The target is a DUF3906 family protein from Cohnella.

Target sequence: MFLYKLEVALEDKTVFMIVMGDSDEEVMNEAESHLSKYFVVPPKVREIVLVEKKRANKGAAYVLDRD

Starting nanobody (VHH) binder, numbered sequentially along the chain: DVQLVESGGGLVQAGGSLRLSCAASGFTFIDYRDYWGRQAPGKGREWVSGIGYNGDGPAYASSVKGRFTISRDNAKNTLYLQMNNLKPEDTALYYCVKTTRLYDSGSPYTRYRFYWGQGTQVTVSS

Structure prediction before any mutation:
């Protein structure tokens, strides 16, 4: 089980997504589903960058520097 | 330059069949996972069917399972959707999405790029 940090380039903006998964394939397959739950009208995804992953242990975290 | 061109849509009566194609331009193209989606008038986008790099793990939305078959021909860089027993509720703009894994020199990150077709209209009359 890993905690992933994804940078998701949409048509009109870039967002970061924090998601748990067992593999890169699983996380990438589910990414658009997560976006569709968040956005009322989900924008098209242009690109996803797998920025980081780490084991999903108690106390694992990512710091998101809001820019 | 990668472009996706869907074809095979049209007007068909309920119970009929259509075969959609999504041709990618660009001969050295490494896929991760491709899928078909559709957008009915006045509705959001719906995932329809997906397939892996070597044809692995075809998957279908419950609304189309048993009627639609996804396939791909890697030699032609083409994704297919065979649609049988079409219903009026299948009326939608059908689009393909192809993803590629990119390896940039000097970058430690794995990048997945998404390419979207413009779509082909399927209209099923009762």

All complexes described here are modeled, and the binding outcomes drawn from them are predictions rather than measurements.

Trial 1 combines Y32K and Y35F in the binder's CDR1 with F114N in CDR3. Predicted affinity is severely compromised relative to the template, meaning the best design so far. In the template, Y32 rests on target M28, Y35 hydrogen-bonds to target E32, and F114 lies against target V45, R46 and I48. The variant cannot be placed reliably, perhaps because it gives up both aromatic surface and a hydrogen-bonding hydroxyl.

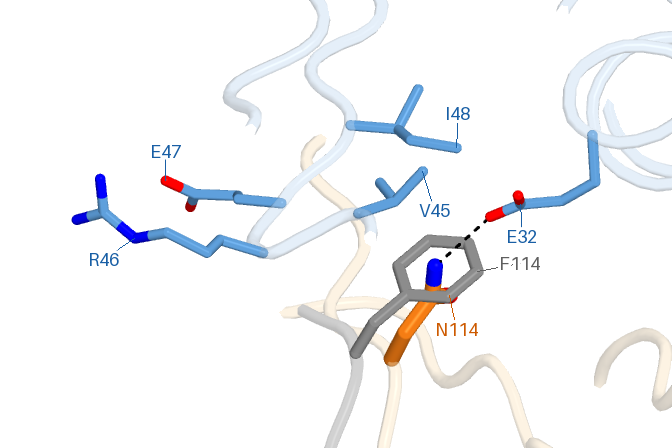
F114N near target E32, V45, R46 and I48, with the old side chain gray, the new one orange and target residues blue. Dashes in these pictures mark polar contacts in a single prediction; the text goes by what most predictions agree on, which may be fewer bonds.

Trial 2 makes S107T in CDR3. Judged against the template, it confers essentially no change in predicted binding. Neither serine nor the branched threonine keeps a steady contact with the target, and the template retains serine.

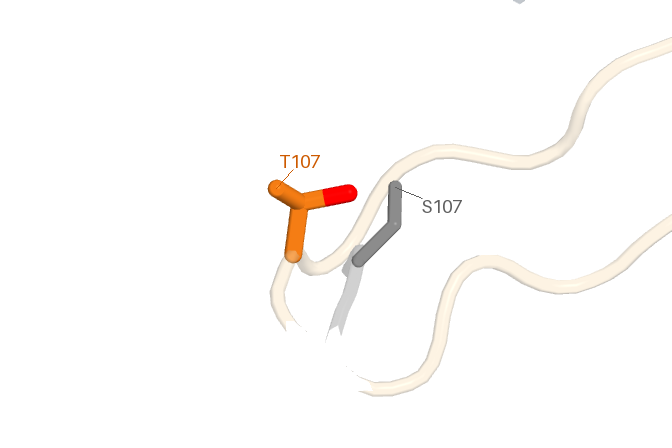
S107T, with no target residue near enough to be drawn.

Trial 3 makes R111M in CDR3, and modeling suggests much poorer binding. Binder R111 lies along target E47 and V49 and forms a salt bridge with E47, whereas the variant has no dependable pose. Methionine is long but uncharged, so the charge pairing probably matters. The change is discarded.

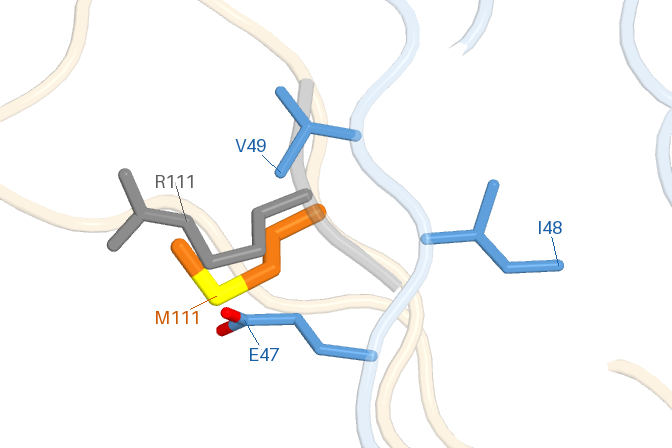
R111M beside target E47, I48 and V49.

Trial 4 makes G57N in CDR2, and predicted affinity is about unaltered. Glycine has no stable contact, and asparagine only grazes target E25, apparently too lightly to help. The template stays as it is.

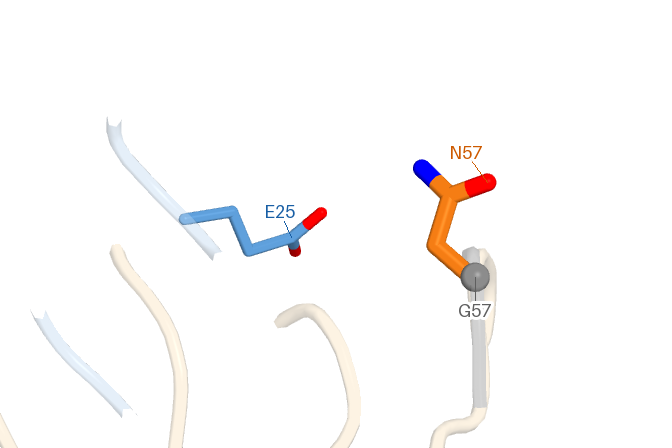
G57N near target E25, with the old binder overlaid on the new pose.

Trial 5 combines L102F, R113D and F114D in CDR3. Judged against the template, the set confers greatly diminished predicted binding and is dropped. Beforehand, binder L102 brushes target E47, R113 forms a salt bridge with that glutamate, and F114 covers target V45, R46 and I48. No reliable complex emerges afterward. The aspartates plausibly repel E47, although the three changes cannot be separated.

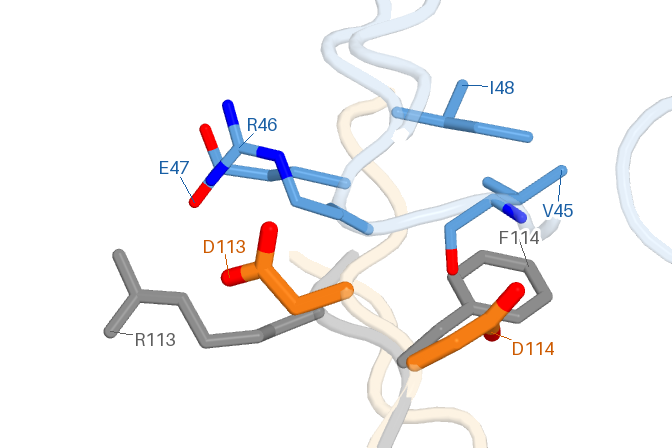
F114D and R113D overlaid on the earlier pose, beside target V45, R46, E47 and I48.

Trial 6 combines F29S in CDR1, P58I in CDR2 and F114Y in CDR3. Modeling suggests better binding, and all three enter the template. Binder positions 29 and 58 make no steady contact before or after. Y114 preserves phenylalanine's packing and backbone hydrogen bond to target R46, while also contacting and hydrogen-bonding to target E32. Offering this carboxylate a hydroxyl without sacrificing the ring is a likely explanation, but F114Y is not tested alone.

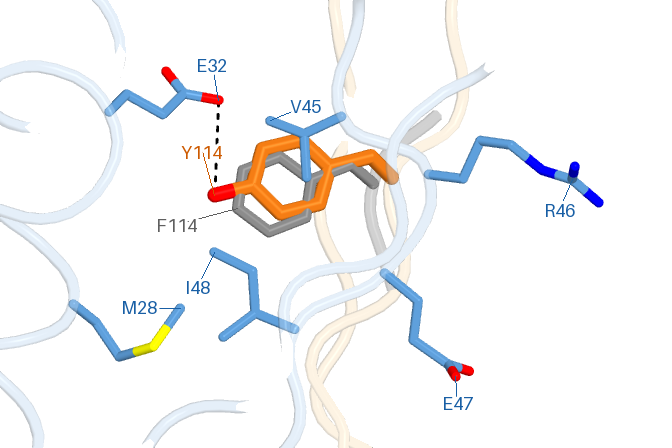
F114Y among target M28, E32, V45, R46 and I48.

Trial 7 combines R33K in CDR1 with R111L and Y112W in CDR3. Predicted affinity is severely compromised, and the set is rejected. Binder K33 touches target N29 but lacks arginine's hydrogen bond, and L111 touches target E47 without the salt bridge or the contact with V49. W112, like tyrosine, rests on target M28 and pairs with the I48 backbone. The lost polar interactions may outweigh the new packing of binder R113 against E47.

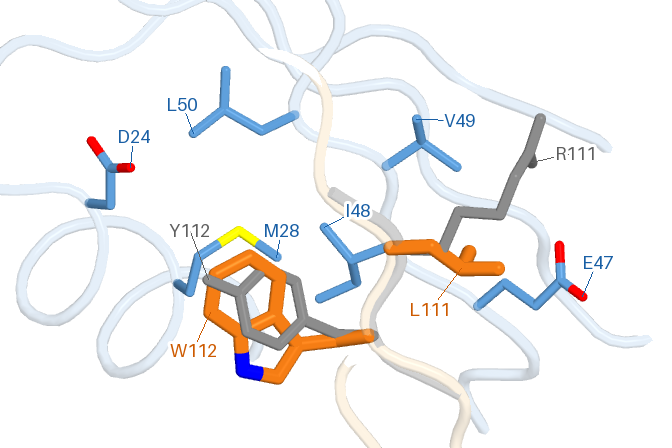
Y112W and R111L near target M28, E47, I48 and V49.

Trial 8 combines T110E, Y112V and Y114A in CDR3. Against the template, these confer far weaker predicted binding and are not kept. The original residues pair backbone to backbone with target L50, I48 and R46, respectively, as a neighboring β-strand would. The variant has no trustworthy pose, suggesting that this pairing needs support from suitable side chains.

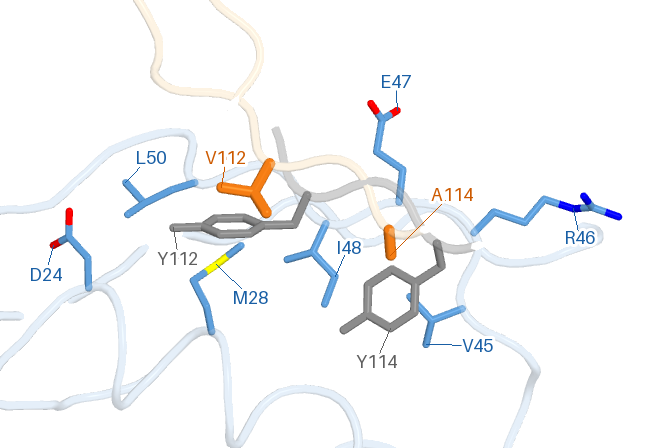
Y114A and Y112V near target M28, V45, R46 and I48.

Trial 9 makes T110Q, and modeling suggests poorer binding, so threonine stays. Both residues form the backbone hydrogen bond to target L50, but elsewhere binder R33 loses its hydrogen bond to target N29. The local contacts do not explain the decline; possibly the β-branched threonine better supports an extended backbone.

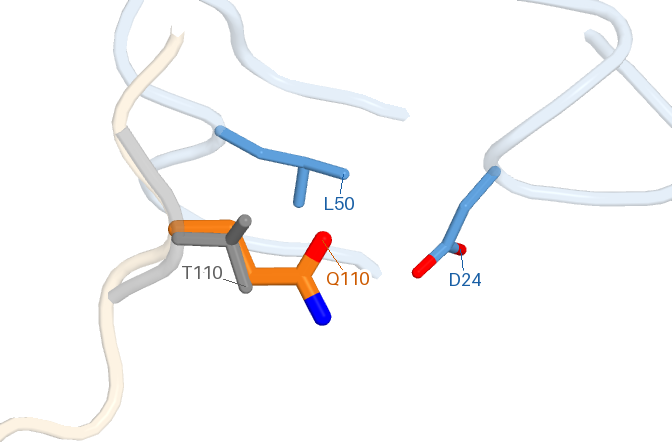
T110Q beside target D24 and L50.

Trial 10 combines Y32L, Y112I and Y114E. Predicted affinity is heavily compromised, leaving the template unchanged. Binder Y32 and Y112 both lean on target M28, while Y114 links target E32 to the strand at V45, R46 and I48. The variant cannot be positioned with confidence. Losing these rings and bringing a negative charge toward E32 could both contribute.

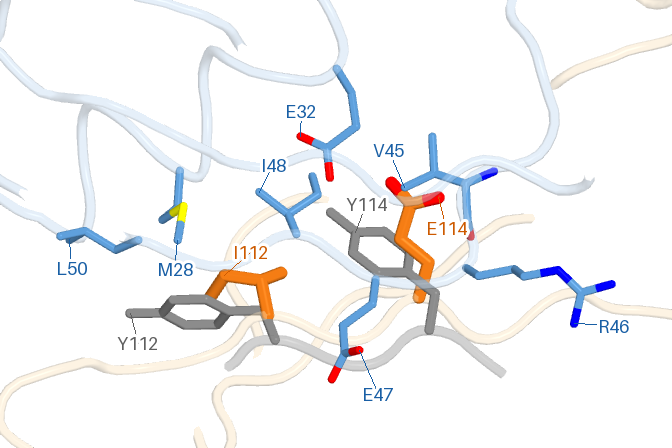
Y114E and Y112I near target M28, E32, V45 and I48.

Trial 11 combines Y35L in CDR1 with R101K and Y114H in CDR3. Judged against the template, the set confers sharply diminished predicted binding and is discarded. Both binder tyrosines hydrogen-bond to target E32, and R101 forms a salt bridge with target E25. The replacements may fit this acidic helix less well, but without a dependable pose their contacts are unknown.

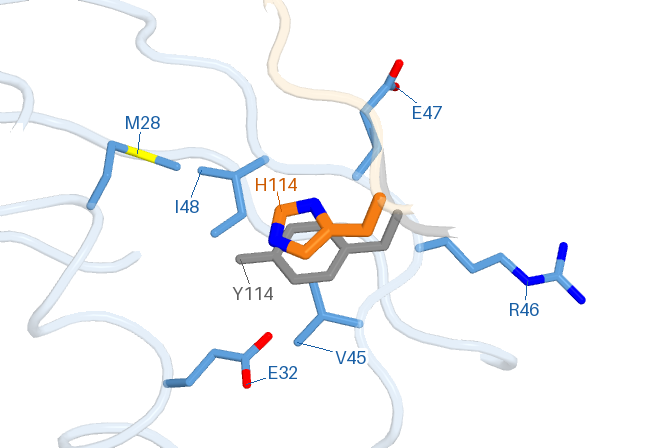
Y114H among target M28, E32, V45, R46 and I48.

Trial 12 makes Y114R alone, and modeling suggests much poorer binding. Arginine could in principle pair with target E32, yet no reliable complex results. A complementary charge seems unable to replace the ring's fit against target V45, R46 and I48, and tyrosine is retained.

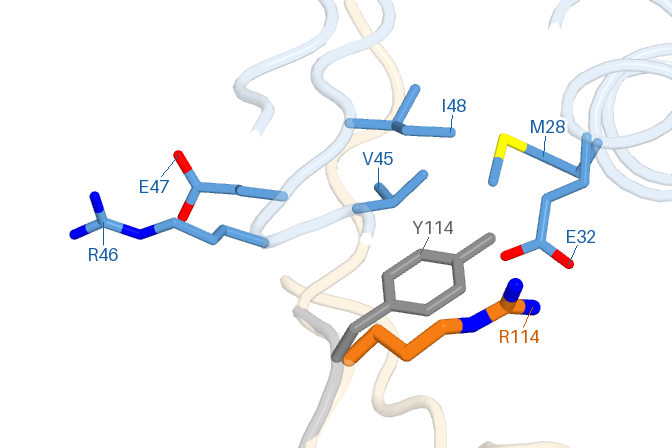
Y114R overlaid on the earlier pose, near target E32, V45, R46 and I48.

Trial 13 makes Y114S, and predicted affinity is severely compromised. The variant lacks a well-defined pose and is dropped. Serine keeps a hydroxyl but is probably too short to reach target E32 or to cover V45 and I48 as tyrosine does.

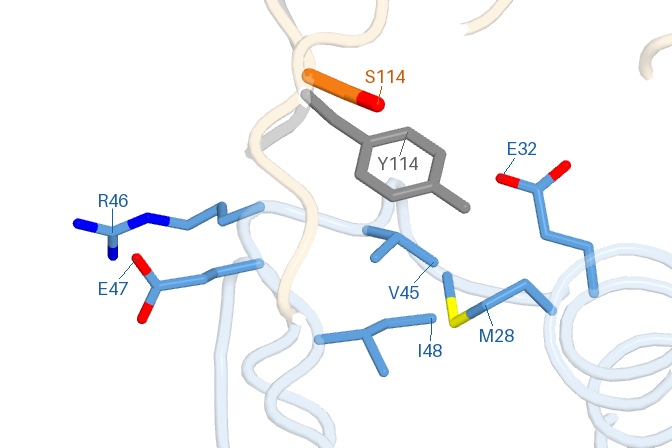
Y114S overlaid on the earlier pose, near target E32, V45, R46 and I48.

Trial 14 combines R33Y in CDR1 with Y109Q and T110E in CDR3. Relative to the template, they confer greatly diminished predicted binding and are rejected. Binder Y33 contacts target N29 without arginine's hydrogen bond. Q109 maintains packing against target V49 and V51 and adds a hydrogen bond to the V51 backbone. E110 still pairs with target L50 but sits close to the like-charged D24. This repulsion and the lost N29 bond may outweigh the gains, which include a salt bridge from binder R45 to target E32 and packing of binder W116 against target V45.

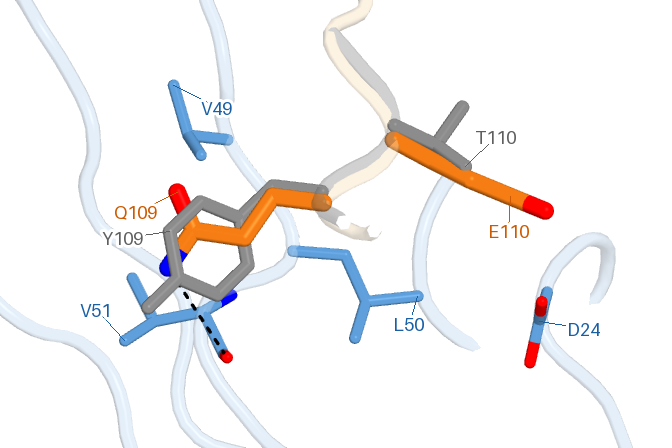
T110E and Y109Q beside target D24, V49, L50 and V51.

Trial 15 repeats S107T, now on the template carrying F29S, P58I and F114Y. Modeling suggests better binding, and the change is adopted. Neither residue at 107 steadily engages the target, although binder R113 gains packing against target E47. An indirect effect on CDR3 shape is possible, but the contacts do not explain the difference from trial 2.

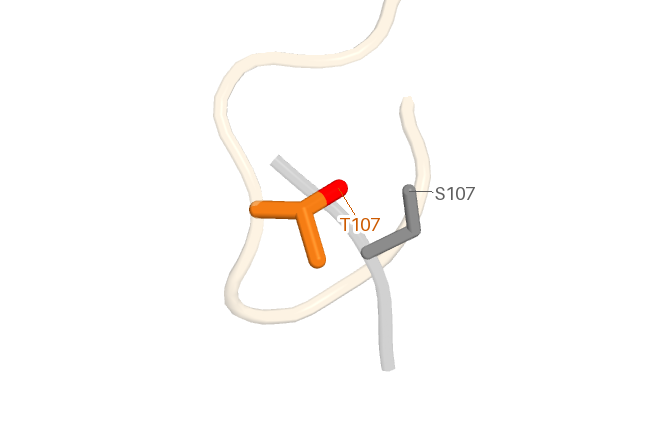
S107T, with no target residue within drawing range.

Trial 16 combines Y35H, Y109W and R113S. Predicted affinity is compromised, and the template stands. Binder W109 keeps the contacts with target V49 and V51 and adds a hydrogen bond to the V51 backbone. However, H35 merely brushes target E32, which loses its hydrogen bonds from both binder positions 35 and 114. S113 only skims target R46 and E47, giving up the E47 salt bridge. Looser engagement of these glutamates is the likely cost.

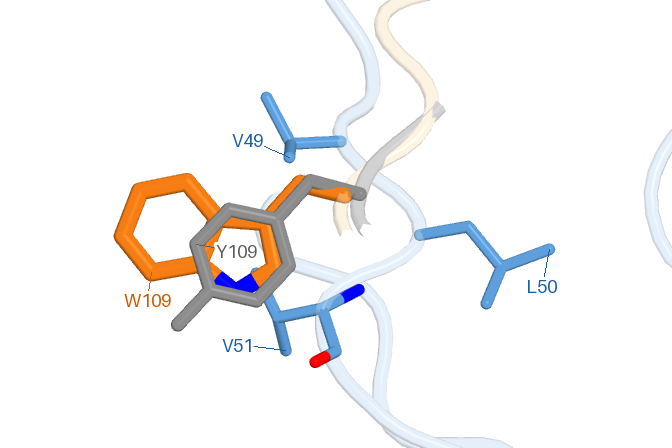
Y109W beside target V49, L50 and V51.

Trial 17 combines Y32H, Y112F and Y114G. Judged against the template, they confer far weaker predicted binding and are discarded. In this template, Y32 contacts and hydrogen-bonds to target E25, Y112 rests on target M28, and Y114 spans target E32 and the strand. The variant has no reliable placement. Removal of the ring at 114 is a plausible cause, given trials 12 and 13, but is not isolated here.

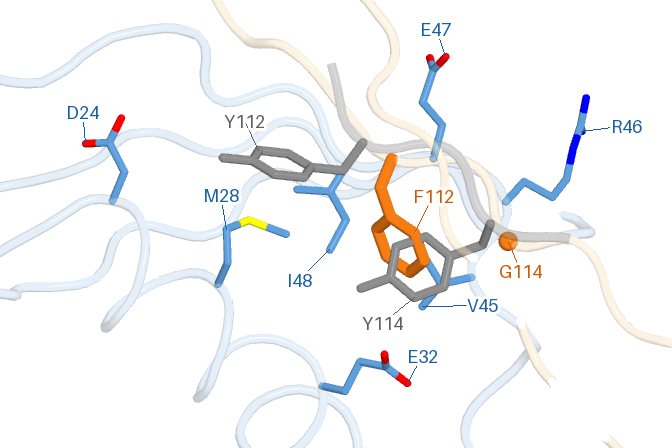
Y114G and Y112F overlaid on the earlier pose, near target M28, E32, V45 and I48.

Trial 18 combines N54R and G57N in CDR2 with L102S in CDR3. Modeling suggests better binding, and all three are carried forward. Binder positions 54 and 102 have no steady contact before or after, and N57 only grazes target E25. Elsewhere, binder R33 gains a salt bridge with E25, which may account for the benefit. G57N alone is about neutral on the starting design, and no single change can be credited.

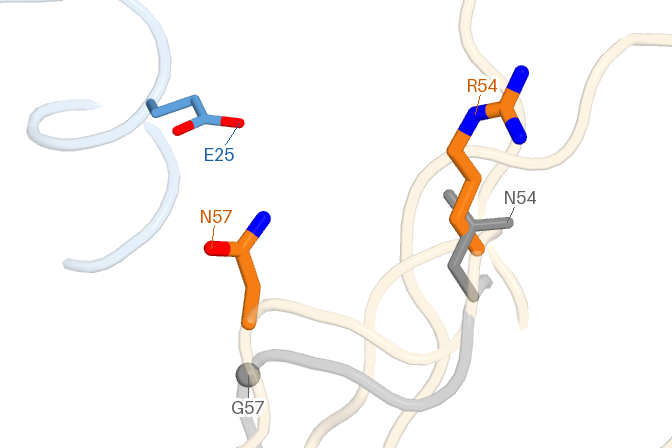
G57N and N54R, shown with target E25.

The best design overall comes from trial 18 and carries F29S, N54R, G57N, P58I, L102S, S107T and F114Y. It is predicted to bind far better than the starting nanobody, with moderate confidence in the modeled interface.

Final sequence: DVQLVESGGGLVQAGGSLRLSCAASGFTSIDYRDYWGRQAPGKGREWVSGIGYRGDNIAYASSVKGRFTISRDNAKNTLYLQMNNLKPEDTALYYCVKTTRSYDSGTPYTRYRYYWGQGTQVTVSS

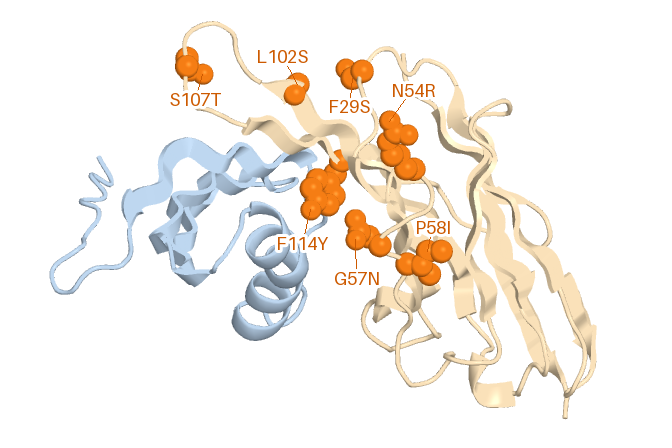
The whole final complex, with the target pale blue, the binder pale orange and side chains that differ from the start as orange spheres.

The predictions favor a binder whose CDR3 runs alongside the target's strand, with T110, Y112 and Y114 pairing with the backbones of target L50, I48 and R46. Binder position 114 appears to need a six-membered aromatic ring, and tyrosine also reaches target E32. Binder Y112 covers target M28 and I48, and Y109 covers target V49 and V51. At the other end, framework R45 and W116 hydrogen-bond to the target backbone at P42 and V45.

Around this core, the models prefer positive charges and hydrogen-bond donors facing the target's acidic side chains: binder R111 and R113 at target E47, R33 at target E25 and nearby N29, and Y35 at target E32. They disfavor methionine at binder position 111, arginine or serine at 114, and glutamine at 110, as well as combinations that put acidic residues at 110, 113 or 114. Changes without direct contacts can improve predicted binding, although their effect may depend on the rest of the sequence.